The target, an M48 family peptidase from Acidobacteriota: MQLLAGELFPARETTEEIFRRVYGSLARSGAAPEVRVAVRPYVATMGKLRMTKAGIEVRLSELMAAAPATVREALAWILLSRLFRKAPPEHWVRHYRQYMHRKEVRHTHQLLRAARSRKKHCGPKGRAYDLEAMFEKLRERYFGPLMAKPELGWSGRLSRTLLGHYDHAHHAIVLSSWLDRAEVPEYVVEYVLYHEMLHLKHPVEHSRGRRTVHSRAFREEERRFERLTEAKAWLRASR

The starting design, a 76-residue minibinder: MSDRQTLKIDGEEFDFDVDDNGIVKIRSSKPNSKLAKLIAKKFDDTKSSIEDAMWALPGFVIENGLALEIELSDSD

Structure prediction before any mutation:
């Protein structure tokens, strides 16, 4: 006698069945719409619900598609309650949040984020400035040869408010392409790059539940930048 | 600012609220759009509970060939 896997493990509710059932629990009418589910390579989005004349399309992240049925039901309660502008049941919200806070789930999410993150920056050679040459100059002058070289690049965006940041997914310092213009003094671009390089040396600290972005050591080394006052004054005036 | 959610209808964001007199009030990110005017004509300044208005919205959206979107992100 052959024992089939289906006889040992009864079929669980599909995501479509879950969403249809939860819809019926929230709606005043008894008719549930057609429900279709697709998996998407989302990293920040956990789920999207789109309702049209054809019914409901649910797009799940890979993380949610792999989640237990109870977590997919929690997602359904949250999304469908929002559709009807009702508070989702507290038990389901708590269940969802507890799942998302599990160490192994956060680890998987981080791995998916790293694997799915596309490069959102251009290379280091800009229209006016070469970040690679500039990094080497600053490393030699202020940091020494032991500082690891990250990837470097221009954002391809003209943001005047986010002048530079560290892209953790790509281990890259990214400067705003707004700075990549001849009318921007070189020492201003150097300062922004230097500031980001200091963050590699002096990571953000957490103390008493607060983030310490600019430690004392950070501030002391920032003052070593030769044209600090001029760079800050130029940036303030260009706002 | 109240405990309300924004809804996305055909790519435009809308806020639905009910004042102290039970009158539905709608705010739109694009208040002069054709879509905003259509939504406002149906729902804005109507005497209804928020519950009744929210039950009517999906049907109205579907009947007019529109799309209603809701999203849950990792920041929620």

The site centred on a target strand, Met46 to Met51, and the neighbouring helical residues Leu79, Arg82, Leu83 and Phe84, with basic side chains around the rim. The binder's fourth strand paired with the target strand through backbone hydrogen bonds from Leu68, Ile70 and Leu72, while its second helix lay against target Arg28, Phe84 and Arg85. Every structure and binding outcome here was computed, and none was measured.

## Variant 1: E51Q/M54D/L68M

The E51Q/M54D/L68M variant's predicted binding fell far below that of the starting design. In the binder's second helix, Glu51 had grazed target Arg28 and Lys86, and Met54 had rested on target Arg85. Binder Leu68 had paired with target Met51 and touched target Leu83. The variant could not be placed reliably, and no single substitution could be blamed.

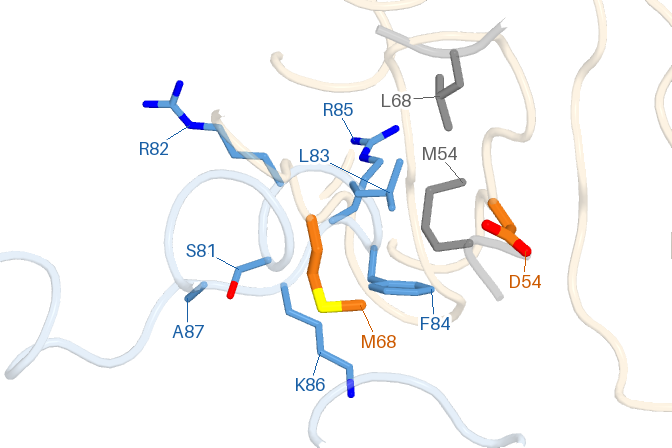
L68M and M54D are overlaid on the earlier pose near target Leu83, Phe84 and Arg85, with old side chains gray, new ones orange and target residues blue. In every panel, a dashed line is a polar contact in that particular model; the text counts only contacts that most of the models share.

## Variant 2: F16Q

The F16Q variant was predicted to bind about as tightly as the starting design, which remained the current lead. Phe16, on the binder's second strand, had hydrogen-bonded to target Arg85 through its backbone. Glutamine also bonded to that arginine and lay against it, but binder Asp52 lost its salt bridge to target Arg28, so gains and losses may have cancelled.

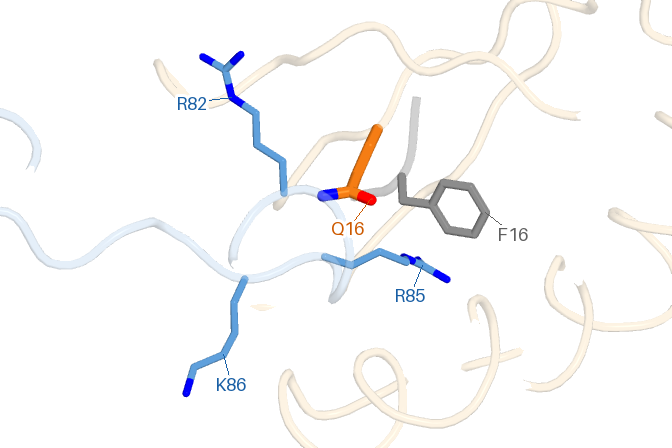
F16Q is shown beside target Arg82, Arg85 and Lys86.

## Variant 3: P58R

For the P58R variant, predicted binding improved greatly, and it became the current lead. Pro58, in the binder's second helix, had touched only target Met51. Arginine reached target Phe84 as well, and binder Leu68 gained contact with Met51. The long side chain plausibly spanned this nonpolar patch, and removing a proline may also have steadied the helix.

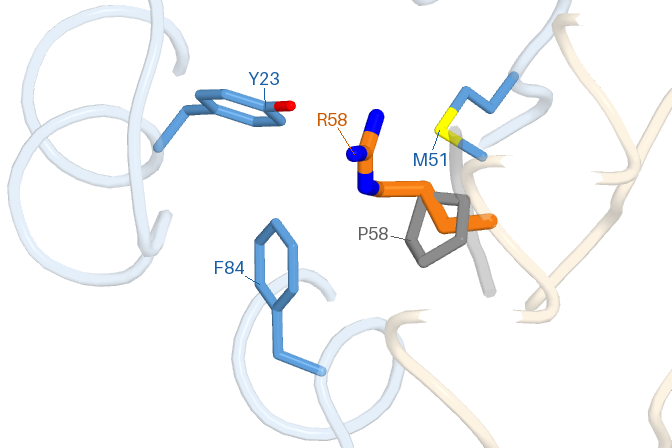
P58R is shown with target Tyr23, Met51 and Phe84.

## Variant 4: E71Y

The E71Y variant underperformed the current lead in predicted binding. There, Glu71 on the binder's pairing strand formed a salt bridge with target Lys48. Tyrosine kept the packing against Lys48 and the backbone bond to target Arg82, but could not replace the charge pair, the likely cost.

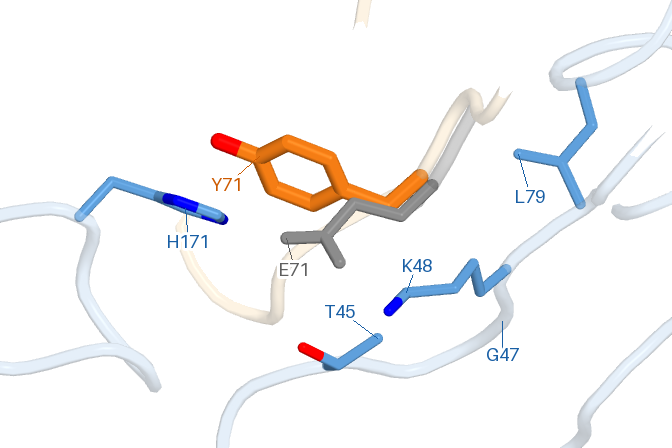
E71Y is shown near target Thr45, Gly47 and Lys48.

## Variant 5: M54A

The M54A variant was predicted to bind more tightly than the current lead and replaced it. Binder Met54 had contacted only target Arg85, whereas alanine touched target Phe84 too. A smaller residue making an extra contact suggested that the helix could now settle closer to the target.

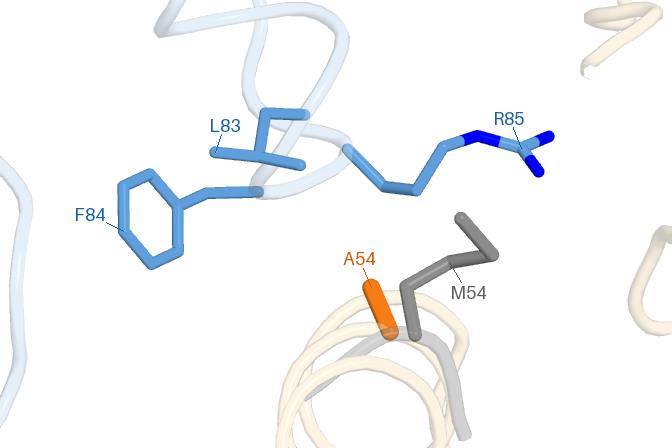
M54A is shown facing target Leu83, Phe84 and Arg85.

## Variant 6: M1Q

For the M1Q variant, predicted binding was essentially unchanged, and the substitution was not kept. Neither methionine nor glutamine at the binder's N-terminus made a lasting contact with the target.

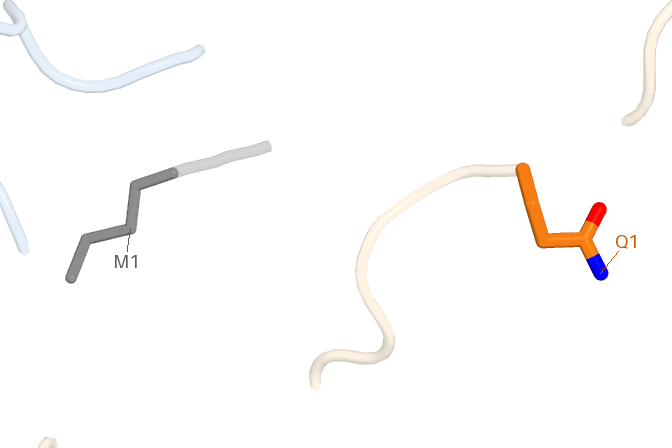
M1Q is shown with no target residue close enough to draw.

## Variant 7: L68F

The L68F variant's predicted binding was much weaker than the current lead's. Binder Leu68 had fitted against both target Met51 and Leu83. Phenylalanine kept the backbone pairing and the Leu83 contact but no longer packed against Met51, and binder Phe16 lost its bond to target Arg85. The rigid ring probably fitted this space less well than branched leucine.

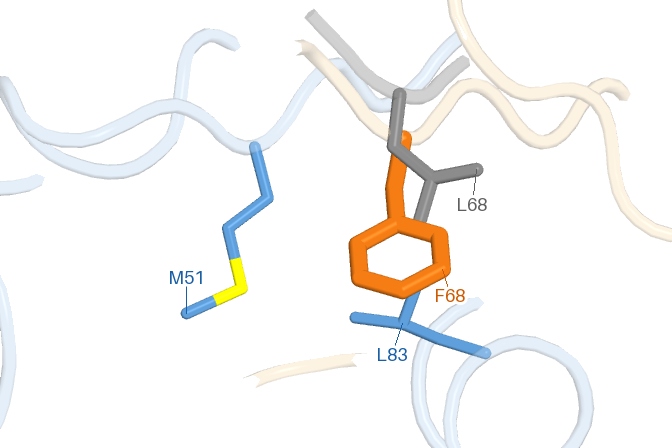
L68F is shown with target Met51 and Leu83.

## Variant 8: F16W/A54F/D74Y

The F16W/A54F/D74Y variant was predicted to bind far less tightly than the current lead. Binder Trp16 lay against target Arg85 without the former backbone bond. Binder Phe54 touched target Leu83 and Phe84, while binder Arg58 lost Phe84. In the binder's terminal loop, Tyr74 reached target Met46 and Met100 but gave up aspartate's salt bridge to target Arg113. Crowding at 54 and the lost charge were both plausible causes, though neither was isolated.

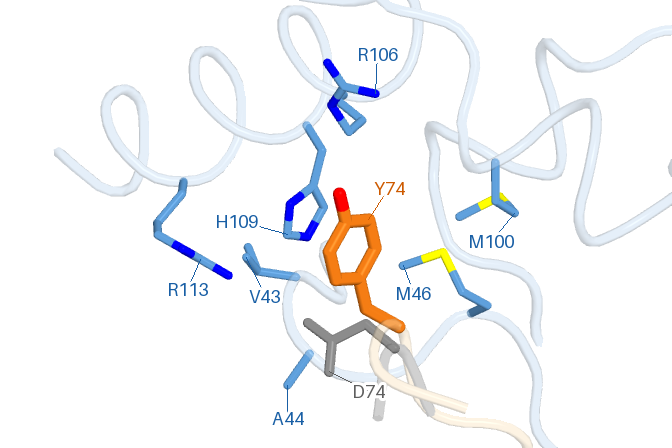
D74Y is shown among target Ala44, Met46, Met100, His109 and Arg113.

## Variant 9: A67M

For the A67M variant, predicted binding held level, and the current lead stayed. Ala67, in the loop before the binder's pairing strand, had touched target Arg50. Methionine added target Thr52, and binder Glu69 picked up a salt bridge to target Lys48. These additions may have been too exposed to matter.

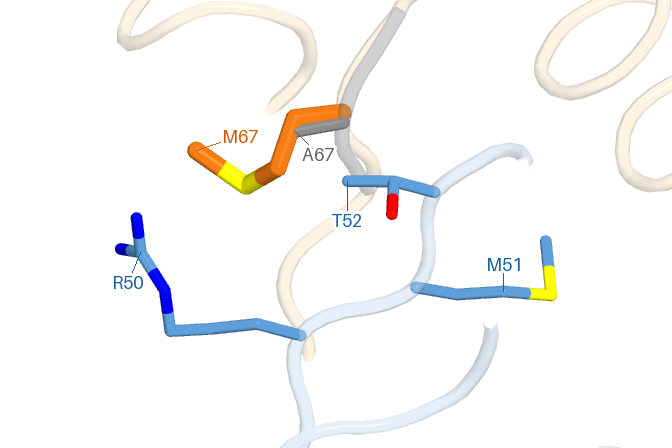
A67M is shown beside target Arg50, Met51 and Thr52.

## Variant 10: L68K

The L68K variant fell far short of the current lead in predicted binding. Binder Leu68 had nestled against target Met51 and Leu83, and with lysine no dependable pose emerged. A charge was presumably costly in that nonpolar space. Together with the phenylalanine result, this suggested that both shape and hydrophobicity mattered here.

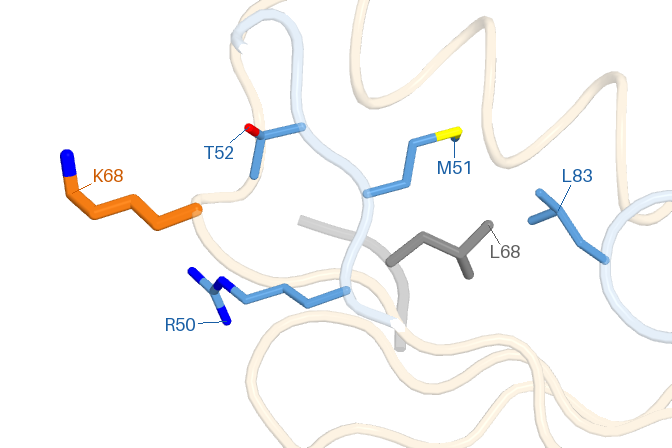
L68K is overlaid on the earlier pose near target Met51 and Leu83.

## Variant 11: I62Y

The I62Y variant was predicted to bind less tightly than the current lead. Both isoleucine and tyrosine, late in the binder's second helix, lay against target Lys53, and binder Ile70 gained a contact with target Leu79. The contacts did not explain the decline.

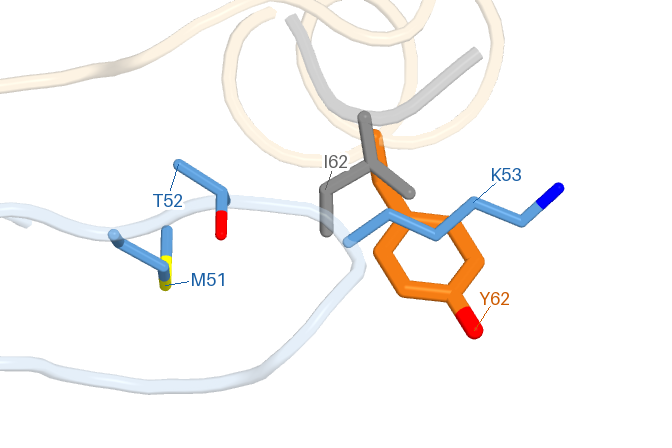
I62Y is shown near target Met51, Thr52 and Lys53.

## Variant 12: Q5W/I50L/G65D

For the Q5W/I50L/G65D variant, predicted binding improved, and all three substitutions were carried forward. On the binder's first strand, Trp5 kept glutamine's hydrogen bond to the target Arg82 backbone and its contact with target Arg85, but no longer packed against Arg82. Binder Leu50 rested on Arg85 as isoleucine had. Binder loop residue Gly65 had hardly reached target Lys53, whereas aspartate formed a salt bridge with it.

Binder Asp3 and Glu51 also gained salt bridges, to target Arg85 and Arg28 respectively, while binder Phe16 and Ala54 lost contact with Arg85. Better charge pairing was a reasonable explanation, but credit could not go to any one substitution.

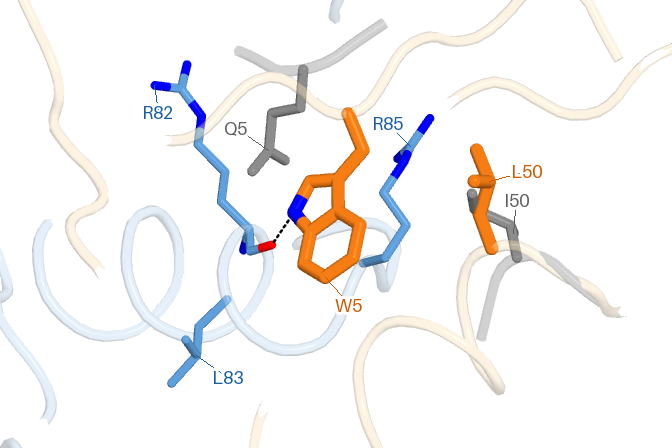
Q5W and I50L are shown with target Arg82, Leu83 and Arg85.

## Variant 13: D52I

The D52I variant's predicted binding was weaker than the current lead's. Asp52, in the binder's second helix, had formed a salt bridge with target Arg28, but isoleucine made no consistent contact. Binder Glu51 lost its own bridge to Arg28, and binder Ala54 and Trp55 lost target Phe84 and Ala27 respectively. The aspartate apparently helped anchor this stretch of helix.

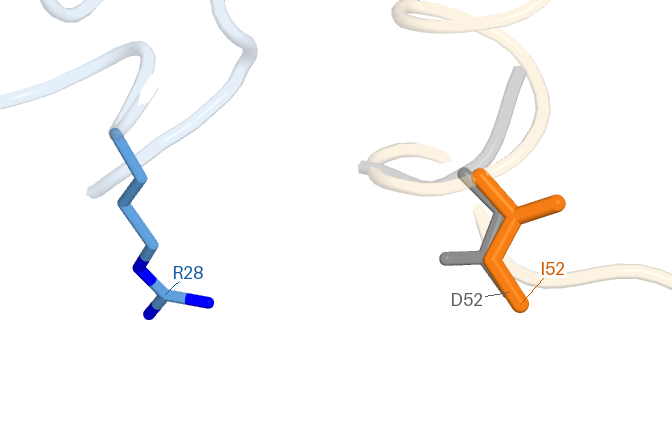
D52I is shown opposite target Arg28.

## Variant 14: R58L

The R58L variant was predicted to bind less tightly than the current lead. Binder Arg58 had spanned target Met51 and Phe84. Leucine kept Phe84 but traded Met51 for target Leu83. Binder Val61 also lost Met51, and the bonds from binder Asp3 and Trp5 disappeared. Since proline had also missed one side of the patch, reach seemed to matter more than hydrophobicity alone.

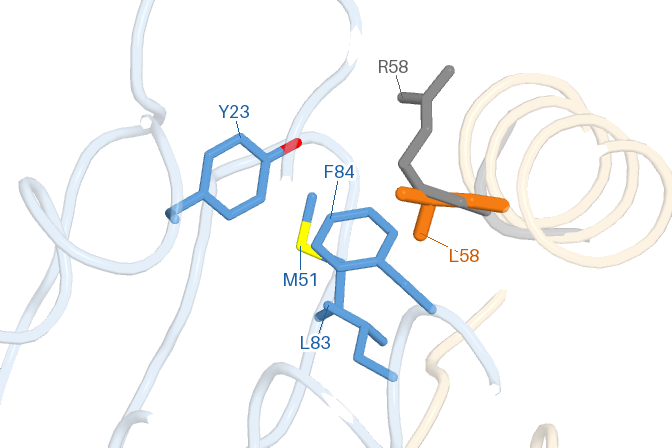
R58L is shown with target Tyr23, Met51, Leu83 and Phe84.

## Variant 15: V61M

For the V61M variant, predicted binding stayed about the same, and valine was retained. Val61, in the binder's second helix, had touched target Met51, and methionine added target Thr52. Binder Arg58 gained a hydrogen bond to target Tyr23, but binder Leu68 lost its packing against Met51, perhaps an even exchange.

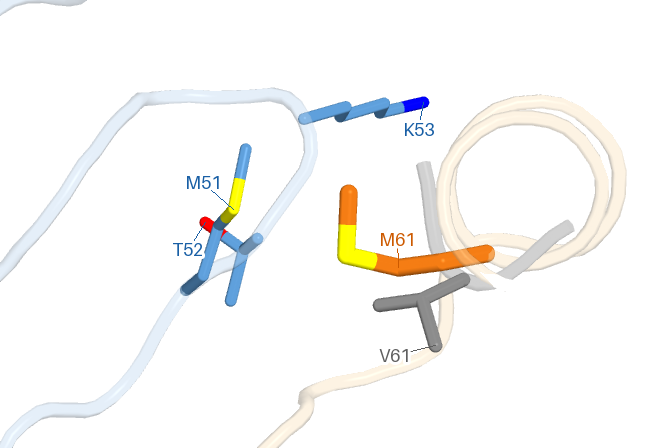
V61M is shown beside target Met51, Thr52 and Lys53.

## Variant 16: V61W

The V61W variant greatly underperformed the current lead in predicted binding. Like methionine, tryptophan extended binder position 61 from target Met51 to Thr52, but binder Glu51 lost its salt bridge to target Arg28. The contacts only partly accounted for so large a drop. A rigid indole may have disturbed the helix where flexible methionine could adapt.

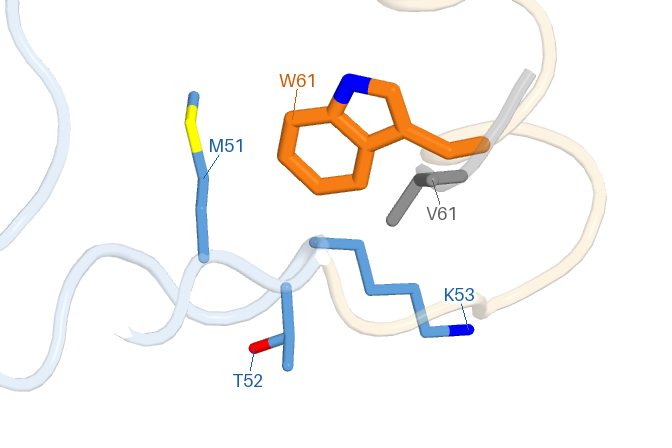
V61W is shown beside target Met51, Thr52 and Lys53.

## What the target wants

The best design was variant 12, carrying Q5W/I50L/M54A/P58R/G65D. It had a confidently modelled interface and far better predicted binding than the starting design.

Its sequence: MSDRWTLKIDGEEFDFDVDDNGIVKIRSSKPNSKLAKLIAKKFDDTKSSLEDAAWALRGFVIENDLALEIELSDSD

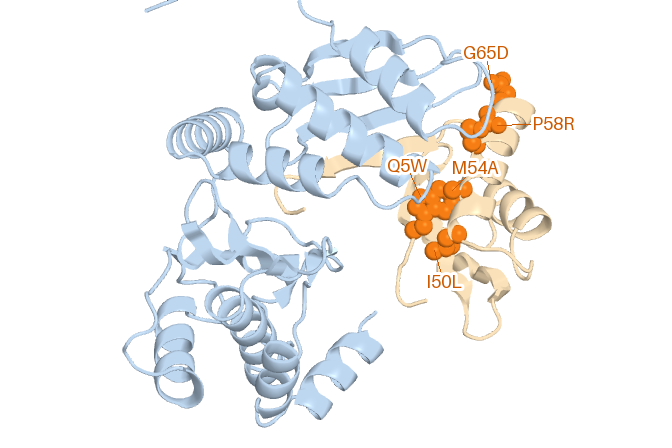
The whole final complex is shown with the target pale blue, the binder pale orange and the substituted side chains as orange spheres.

The predictions favored a binder strand paired with target Met46 to Met51, with Leu68, Ile70 and Leu72 facing nonpolar target residues such as Leu75, Ile78 and Leu83. Leucine at binder position 68 was strongly preferred to phenylalanine or lysine. On the binder's helix, they favored small alanine at 54 and long arginine at 58, bridging target Met51 and Phe84. Binder Trp55 also lay against Phe84, though neither it nor Ile70 or Leu72 was varied.

Around this core, the predictions favored acidic binder residues facing the basic rim, most clearly Asp52 against target Arg28 and Glu71 against target Lys48. Binder Asp65 and Asp74, paired with target Lys53 and Arg113, fitted that pattern but were never tested alone. The changes to avoid were removing those charge pairs and placing aromatic rings at binder positions 61, 62 or 68. Extra contacts from methionine at binder position 61 or 67 brought no predicted gain.